The starting design was a 115-residue nanobody that sat against Mycobacterium isoleucyl-tRNA synthetase, its three CDR loops meeting a helix and the neighbouring strands.

Target sequence: MAADPESTAALPDGAGLVVLDGTVTAELEAEGWAKDRIRELQELRKSTGLDVSDRIRVVMSVPAEREDWARTHRDLIAGEILATDFEFADLADGVAIGDGVRVSIEKT

Starting design: QLQLVESGGGLVQAGGSMRLSCAASRNIGNLLVGWHRQAPGKQRELVAKILLSITNYADSVKGRFTISRDNTKNTVYLQMNSLKVEDTAVYYCAAKEFLEEDSYWGQGTQVTVSS

Computed backbone of the complex, before any changes:
Amino acid sequence: MAADPESTAALPDGAGLVVLDGTVTAELEAEGWAKDRIRELQELRKSTGLDVSDRIRVVMSVPAEREDWARTHRDLIAGEILATDFEFADLADGVAIGDGVRVSIEKT
Amino acid sequence: QLQLVESGGGLVQAGGSMRLSCAASRNIGNLLVGWHRQAPGKQRELVAKILLSITNYADSVKGRFTISRDNTKNTVYLQMNSLKVEDTAVYYCAAKEFLEEDSYWGQGTQVTVSS
């Protein structure tokens, strides 16, 4: 809720403000990461010539440091790109999309 | 560096079939590969493209042309059936990374369909 006036400079233990700022920043970064992946996957759909309504099966390879973000936003990503199946797995040779992520897509 | 070499063109009667090949100097299985064509006096147009297992075709060739890939040979094919005189053109193979704007192009192969 609203912080008292002294919270703008520092709370007595400081931990509350730092934790709040860090949590908001992490959530915003995770959401931004997911939106970037969605944008890249929409470009992949366009580049392959899929119709806007075509459904796909997706396998996504995600770097270890991004696994939590990917898991958190899996359903958002799948919904935005019309994936009827969406799984995480290692891919030796999928298409690189960004931030170390590789994908394979297939029209269902 | 990627080199693409088209082959398989030539003269064919209308209604006939022909298969074009695009041989690549390295693995292109994860690239967007397309066949384009340019008739005299016309702009180059996309005919067919393939990325992973997904294919797409120009309306003018749907049902008659098939693009396919053999990754063990680093080769993409264009099977052309029910050829028409208006399919006469130089056919080019192009490949690019999905996120890159610039393509590598082959030198082209002439396809001439006679009535």
């Amino acid at each position: 809720m609203a912080a008292d006036p002294e919270s703008t400079a520092a709370l007595p233990d400081g931990a509350g403000l730092v934790v709040l700022d860090g949590t908001v920043t992490a959530e915003l970064e995770a959401e931004g990461w997911a939106k970037d992946r969605i944008r890249e996957l929409q470009e992949l759909r366009k580049s392959t010539g899929l119709d806007v309504s075509d459904r796909i099966r997706v396998v996504m390879s995600v770097p270890a440091e991004r696994e939590d973000w990917a898991r958190t936003h899996r359903d958002l990503i799948a919904g935005e790109i019309l994936a009827t199946d969406f799984e995480f797995a290692d891919l030796a040779d999928g298409v690189a999309i960004g931030d170390g992520v590789r994908v394979s897509i297939e029209k269902t | 560096q990627l080199q693409l070499v088209e082959s398989g063109g030539g003269l064919v009667q209308a209604g006939g079939s022909m298969r074009l090949s695009c041989a690549a100097s390295r693995n292109i299985g994860n690239l967007l590969v397309g066949w384009h064509r340019q008739a005299p006096g016309k702009q180059r147009e996309l005919v067919a493209k393939i990325l992973l297992s997904i294919t797409n075709y120009a309306d003018s060739v749907k049902g008659r042309f098939t693009i396919s890939r053999d990754n063990t040979k680093n080769t993409v094919y264009l099977q052309m059936n029910s050829l028409k005189v208006e399919d006469t053109a130089v056919y080019y193979c192009a490949a690019k990374e999905f996120l890159e704007e610039d393509s590598y192009w082959g030198q082209g192969t002439q396809v001439t369909v006679s009535s």

Residues are numbered sequentially along each chain, not by an antibody scheme. In the binder's CDR1, Asn30 rested on target Asp93. In CDR2, Lys49 hydrogen-bonded to the backbone of target Ser47, while Leu51, Leu52 and Ile54 covered a largely nonpolar patch that included target Leu44, Thr48, Leu50, Val95 and Ile105. In CDR3, Phe98 spanned the helix and target Val95, and Leu99 met target Ile97. All structures and binding changes described here were computed, not measured.

## Variant 1: N30F

Binder Asn30, which lay against target Asp93, became phenylalanine. For the complex, N30F was predicted to be an affinity-reducing change. No reliable pose emerged, but a large aromatic ring plausibly suited this acidic loop poorly. The starting design was kept.

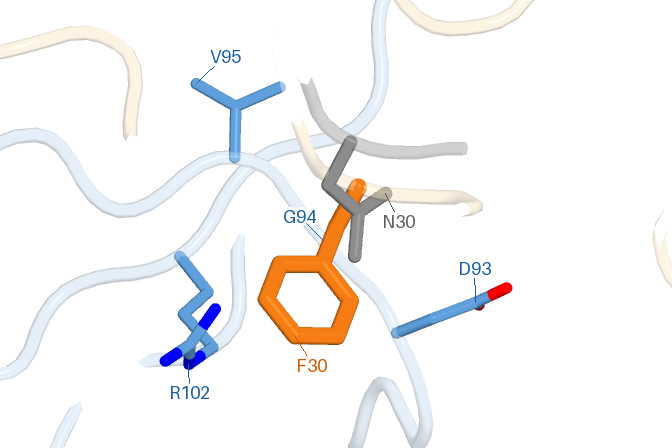
N30F near target Asp93, Gly94, Val95 and Arg102, with the old side chain gray, the new one orange and target residues blue. In every panel, a dashed line is a polar contact in that particular model; only those that persist from model to model count as bonds in the text.

## Variant 2: N56S

The binder was altered by N56S, at a CDR2 residue that only grazed target Thr48 and Gly49. Its modelled grip was thereby tightened. Serine made the same marginal contacts, which left the gain unexplained. This variant became the best design so far.

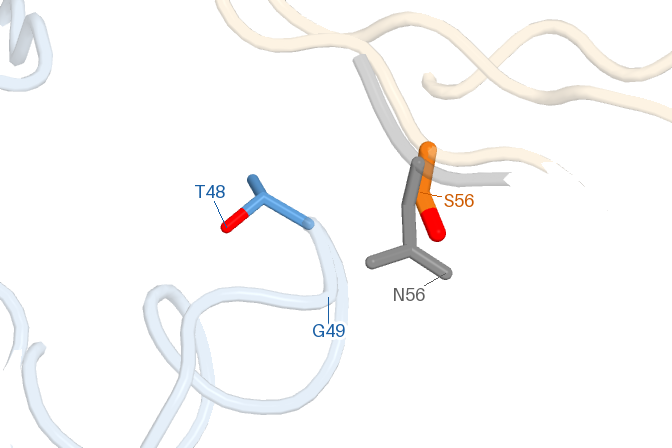
N56S beside target Thr48 and Gly49.

## Variant 3: L32S

Leu32 in CDR1, which brushed target Ser47, was shortened to serine. The change left predicted affinity about the same. Serine had no lasting target contact, and binder Leu51 traded target Val95 for Ser47. The leucine apparently contributed little, and the mutation was not carried forward.

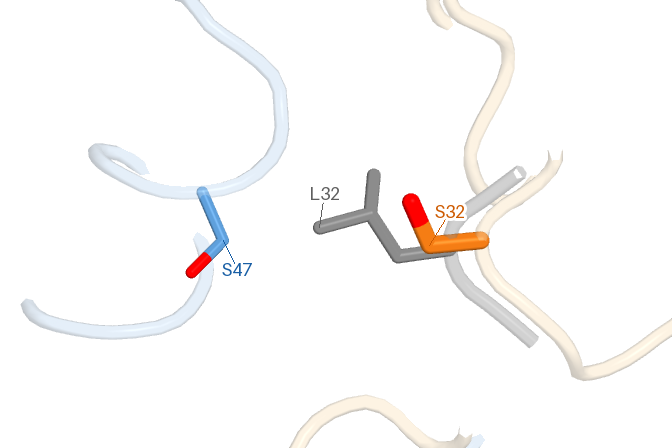
L32S beside target Ser47.

## Variant 4: L51I

Binder Leu51, nestled against target Leu44, Thr48 and Val95, was exchanged for its isomer. By the model's reckoning, L51I was a weaker binder than the best design so far. Isoleucine kept Thr48 and Val95 but lost Leu44, suggesting that branching nearer the backbone fitted less well. Leucine stayed.

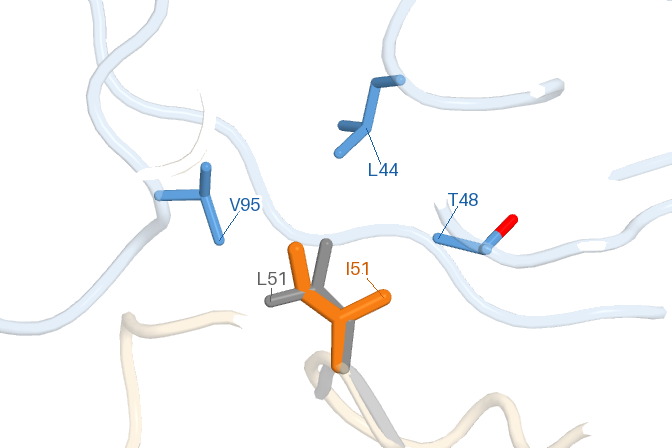
L51I among target Leu44, Thr48 and Val95.

## Variant 5: I54H

Histidine replaced binder Ile54, which touched target Thr48, Leu50 and Ile105. Computed binding was essentially unaffected. His54 lay against Thr48 and hydrogen-bonded to its backbone, but left the other two. Binder Glu97 gained a salt bridge to target Arg102, and binder Leu99 reached target Glu40. Meanwhile binder Lys49 lost its hydrogen bond, and Leu51 and Leu52 lost target Val95 and Ser104, respectively. Gains and losses seemingly cancelled, and isoleucine was retained.

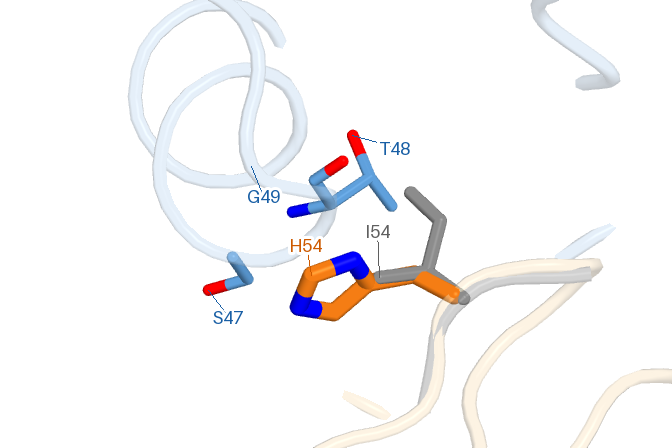
I54H near target Ser47, Thr48 and Gly49, with the old binder laid onto the new pose.

## Variant 6: S53V

Ser53 in CDR2, which skimmed target Ile105 and Glu106, became valine. The prediction made S53V a heavy loser for binding. The variant could not be placed with confidence; perhaps a branched, nonpolar side chain crowded or distorted the loop. Serine stayed.

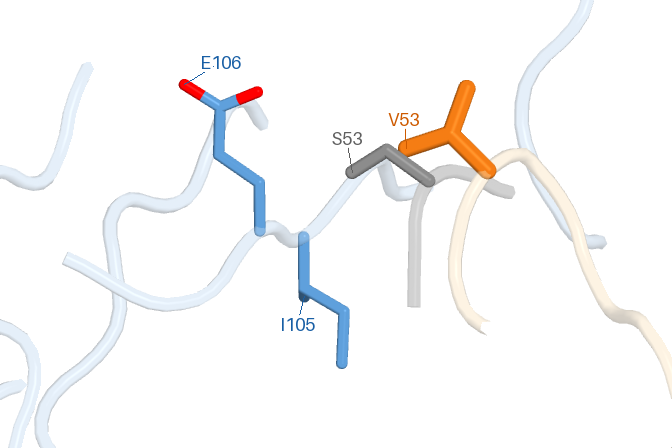
S53V beside target Ile105 and Glu106.

## Variant 7: F98M

Methionine replaced binder Phe98, whose ring lay across target Glu43, Leu44, Ser47 and Val95. In the modelled complex, this was an affinity-reducing change. Met98 lost Glu43, although binder Lys49 gained target Thr48 and binder Leu99 gained target Glu40. A flexible chain probably filled the site less well than the ring, which was kept.

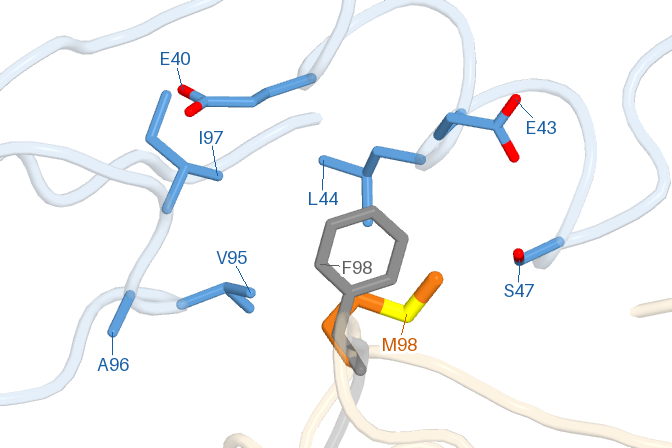
F98M among target Glu43, Leu44, Ser47, Val95 and Ile97.

## Variant 8: F98H

The binder was altered by F98H, putting an imidazole where the phenyl ring bridged the target's helix and Val95. Its predicted grip was greatly loosened, and no dependable pose was found. A smaller, polar ring was presumably a poor partner for target Leu44 and Val95. The mutation was dropped.

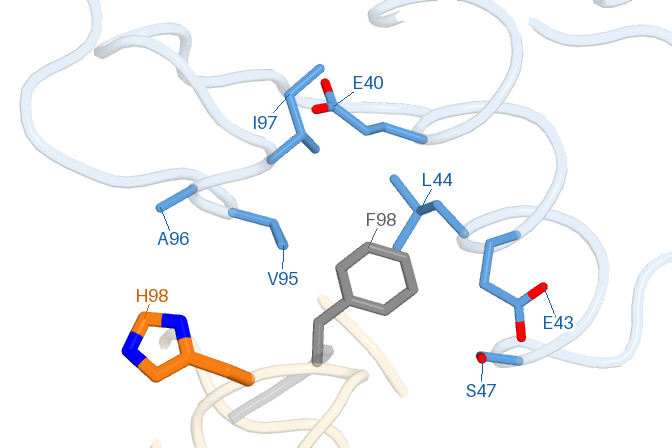
F98H among target Glu43, Leu44, Ser47, Val95 and Ile97.

## Variant 9: S56R

Binder Ser56, at the fringe of target Thr48 and Gly49, became arginine. The change sharply decreased predicted affinity. With no trustworthy pose the cause remained uncertain, though added positive charge near target Lys46 and the binder's own Lys49 may have been unfavorable. Serine was kept.

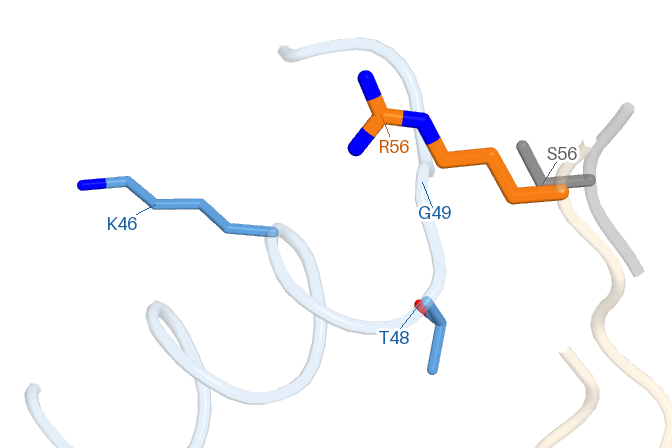
S56R near target Lys46, Thr48 and Gly49.

## Variant 10: S53I

Isoleucine replaced binder Ser53, which lightly touched target Ile105 and Glu106. By the model's reckoning, S53I was a far weaker binder than the best design so far. Like valine, it gave no settled pose, suggesting that this position tolerated branched, nonpolar bulk poorly despite its slight contact. It was set aside.

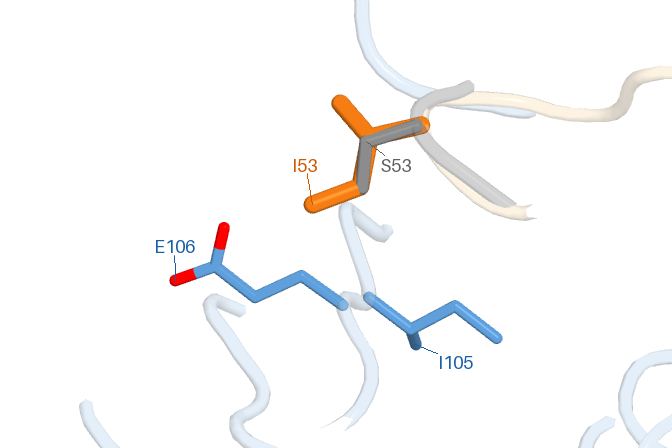
S53I near target Ile105 and Glu106, with the variant laid onto the earlier design's pose.

## Variant 11: N30T

In the best design so far, binder Asn30 lay against target Asp93 and Gly94 and hydrogen-bonded to their backbone. With N30T, predicted binding improved. Threonine gave up those hydrogen bonds but still touched both residues and added target Val95, which binder Leu51 released. Its methyl group may have offered nonpolar contact without phenylalanine's bulk. N30T joined N56S in the best design so far.

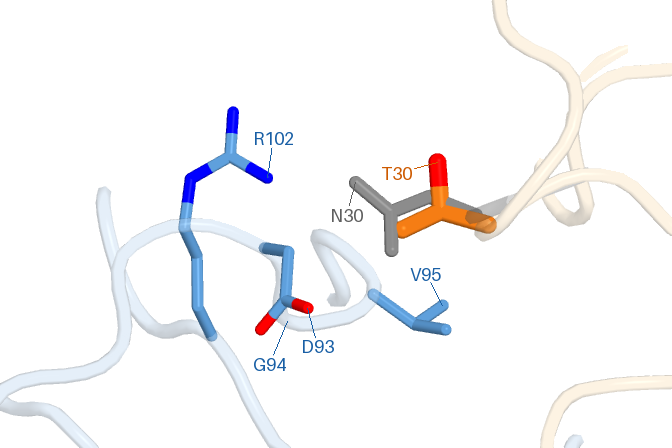
N30T near target Asp93, Gly94, Val95 and Arg102.

## Variant 12: F98L

Binder Phe98, now touching target Ile97 as well as Glu43, Leu44, Ser47 and Val95, became leucine. F98L came out a predicted loser for binding. Leucine held only Leu44 and Val95, although binder Lys49 and Leu51 picked up target Thr48 and Val95, respectively. Nonpolar character seemed insufficient without the ring's breadth, and phenylalanine stayed.

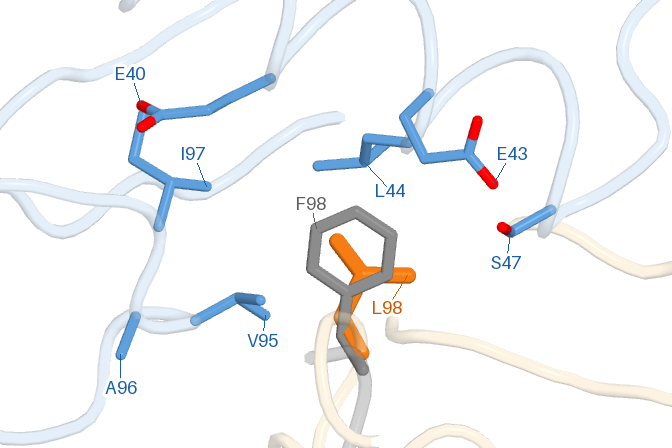
F98L among target Glu43, Leu44, Ser47, Val95 and Ile97.

## Variant 13: L51H

Histidine replaced binder Leu51, which at this stage leaned on target Thr48. L51H was computed to be a strongly affinity-reducing change. No reliable pose resulted; a polar ring was probably ill suited to a position near target Leu44 and Val95 where even isoleucine had fallen short. Leucine was retained.

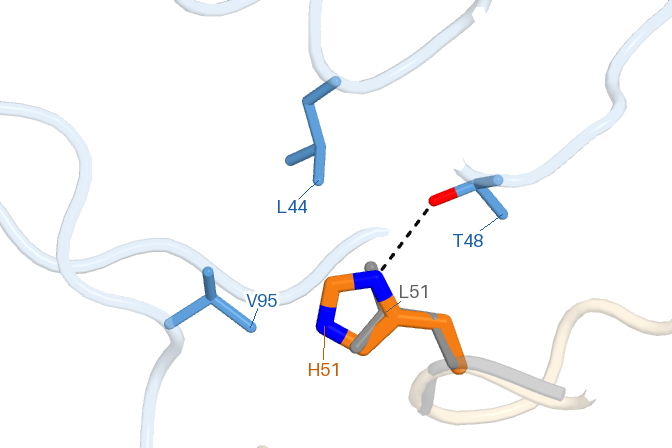
L51H among target Leu44, Thr48 and Val95.

## Variant 14: I54T

The binder was altered by I54T, shrinking a side chain that covered target Thr48, Leu50, Ile105 and Glu106. Its modelled grip was greatly loosened, and its placement became uncertain. Threonine likely surrendered nonpolar contact without the compensating interactions seen with histidine. Isoleucine stayed.

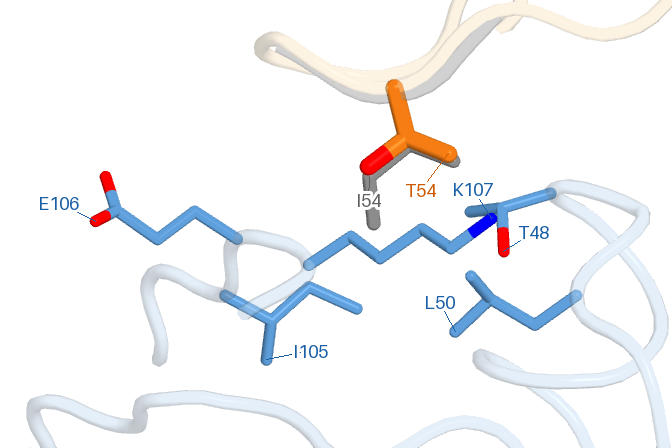
I54T near target Thr48, Leu50, Ile105 and Glu106, with the variant laid onto the earlier design's pose.

## Variant 15: L52W

Binder Leu52, resting on the target's strands at Val95, Ser104 and Ile105, became tryptophan. The change greatly increased predicted affinity. Trp52 kept those partners and also reached target Leu44 and Val103. Binder Leu32, Leu51 and Leu99 gained contact with target Ser47, Val95 and Ala96, respectively. The broad indole probably filled nonpolar space between helix and strands, helping neighbouring residues settle. L52W was carried forward with N30T and N56S.

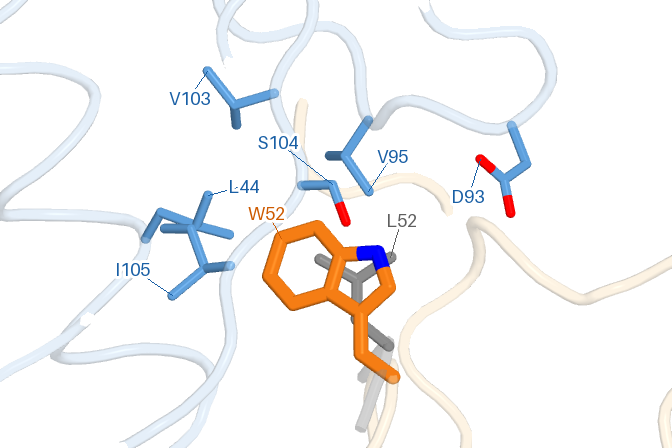
L52W among target Leu44, Val95, Val103, Ser104 and Ile105.

## Variant 16: S56Y

Tyrosine replaced binder Ser56, which still only grazed target Thr48 and Gly49. By the model's reckoning, S56Y was about as good a binder as the best design so far. Tyr56 settled against Gly49, while binder Thr30 lost target Gly94, possibly an even trade. Size alone therefore seemed not to explain the poorer showing of asparagine and arginine. Serine was kept.

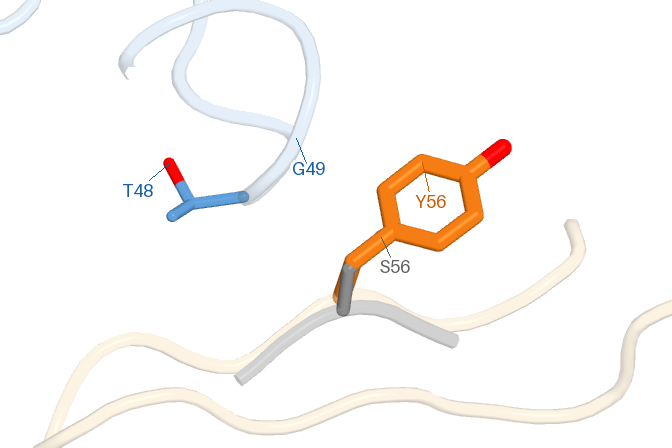
S56Y beside target Thr48 and Gly49.

## Variant 17: F98L with Trp52 in place

Leucine again replaced binder Phe98, which still touched target Glu43, Leu44, Ser47, Val95 and Ile97. Predicted binding suffered severely, and this time no credible pose emerged. Binder Trp52 apparently could not make up for the missing ring, though the contacts did not explain why the penalty was larger than before. Phenylalanine was retained.

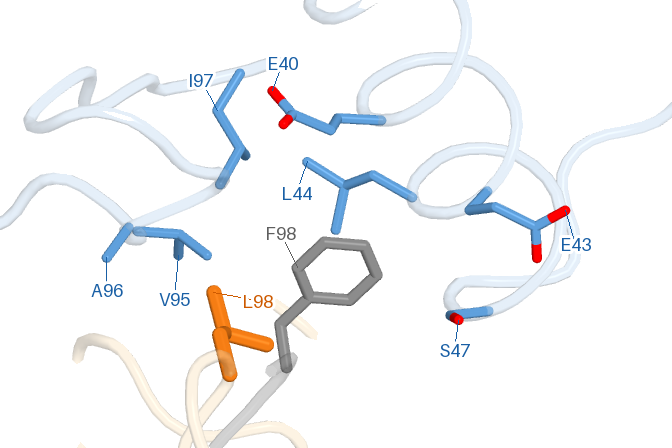
F98L near target Glu43, Leu44, Ser47, Val95 and Ile97, with the variant laid onto the earlier design's pose.

## The resulting design

The best design overall carried N30T, L52W and N56S. It had a confidently modelled interface and was predicted to bind far better than the start.

Final design: QLQLVESGGGLVQAGGSMRLSCAASRNIGTLLVGWHRQAPGKQRELVAKILWSITSYADSVKGRFTISRDNTKNTVYLQMNSLKVEDTAVYYCAAKEFLEEDSYWGQGTQVTVSS

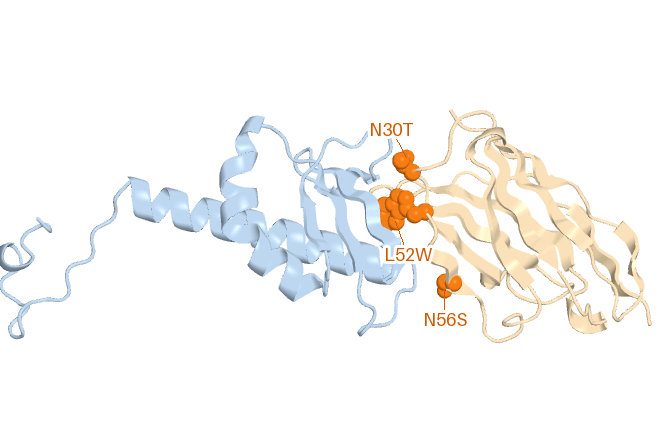
The whole final complex, with the target pale blue, the binder pale orange and the side chains that differ from the start as orange spheres.

The predictions favored broad, nonpolar coverage of the surface between the target's helix and strands, centred on Leu44 and Val95. Two aromatic binder residues appeared to carry this interface: tryptophan at 52, reaching target Val103 and Ile105, and phenylalanine at 98, spanning target Glu43 to Ile97. Around them, the model favored leucine at binder position 51, a compact threonine at 30 and isoleucine at 54, where histidine was tolerated with rearranged contacts. Binder Lys49 and Leu99 supplied a hydrogen bond to the target backbone and further packing, but were never varied.

At the binder's margins, the predictions favored serine at 53 and serine or tyrosine at 56. They argued against phenylalanine at 30, isoleucine or histidine at 51, branched nonpolar residues at 53, threonine at 54, arginine at 56, and trading the ring at 98 for something smaller, more flexible or more polar.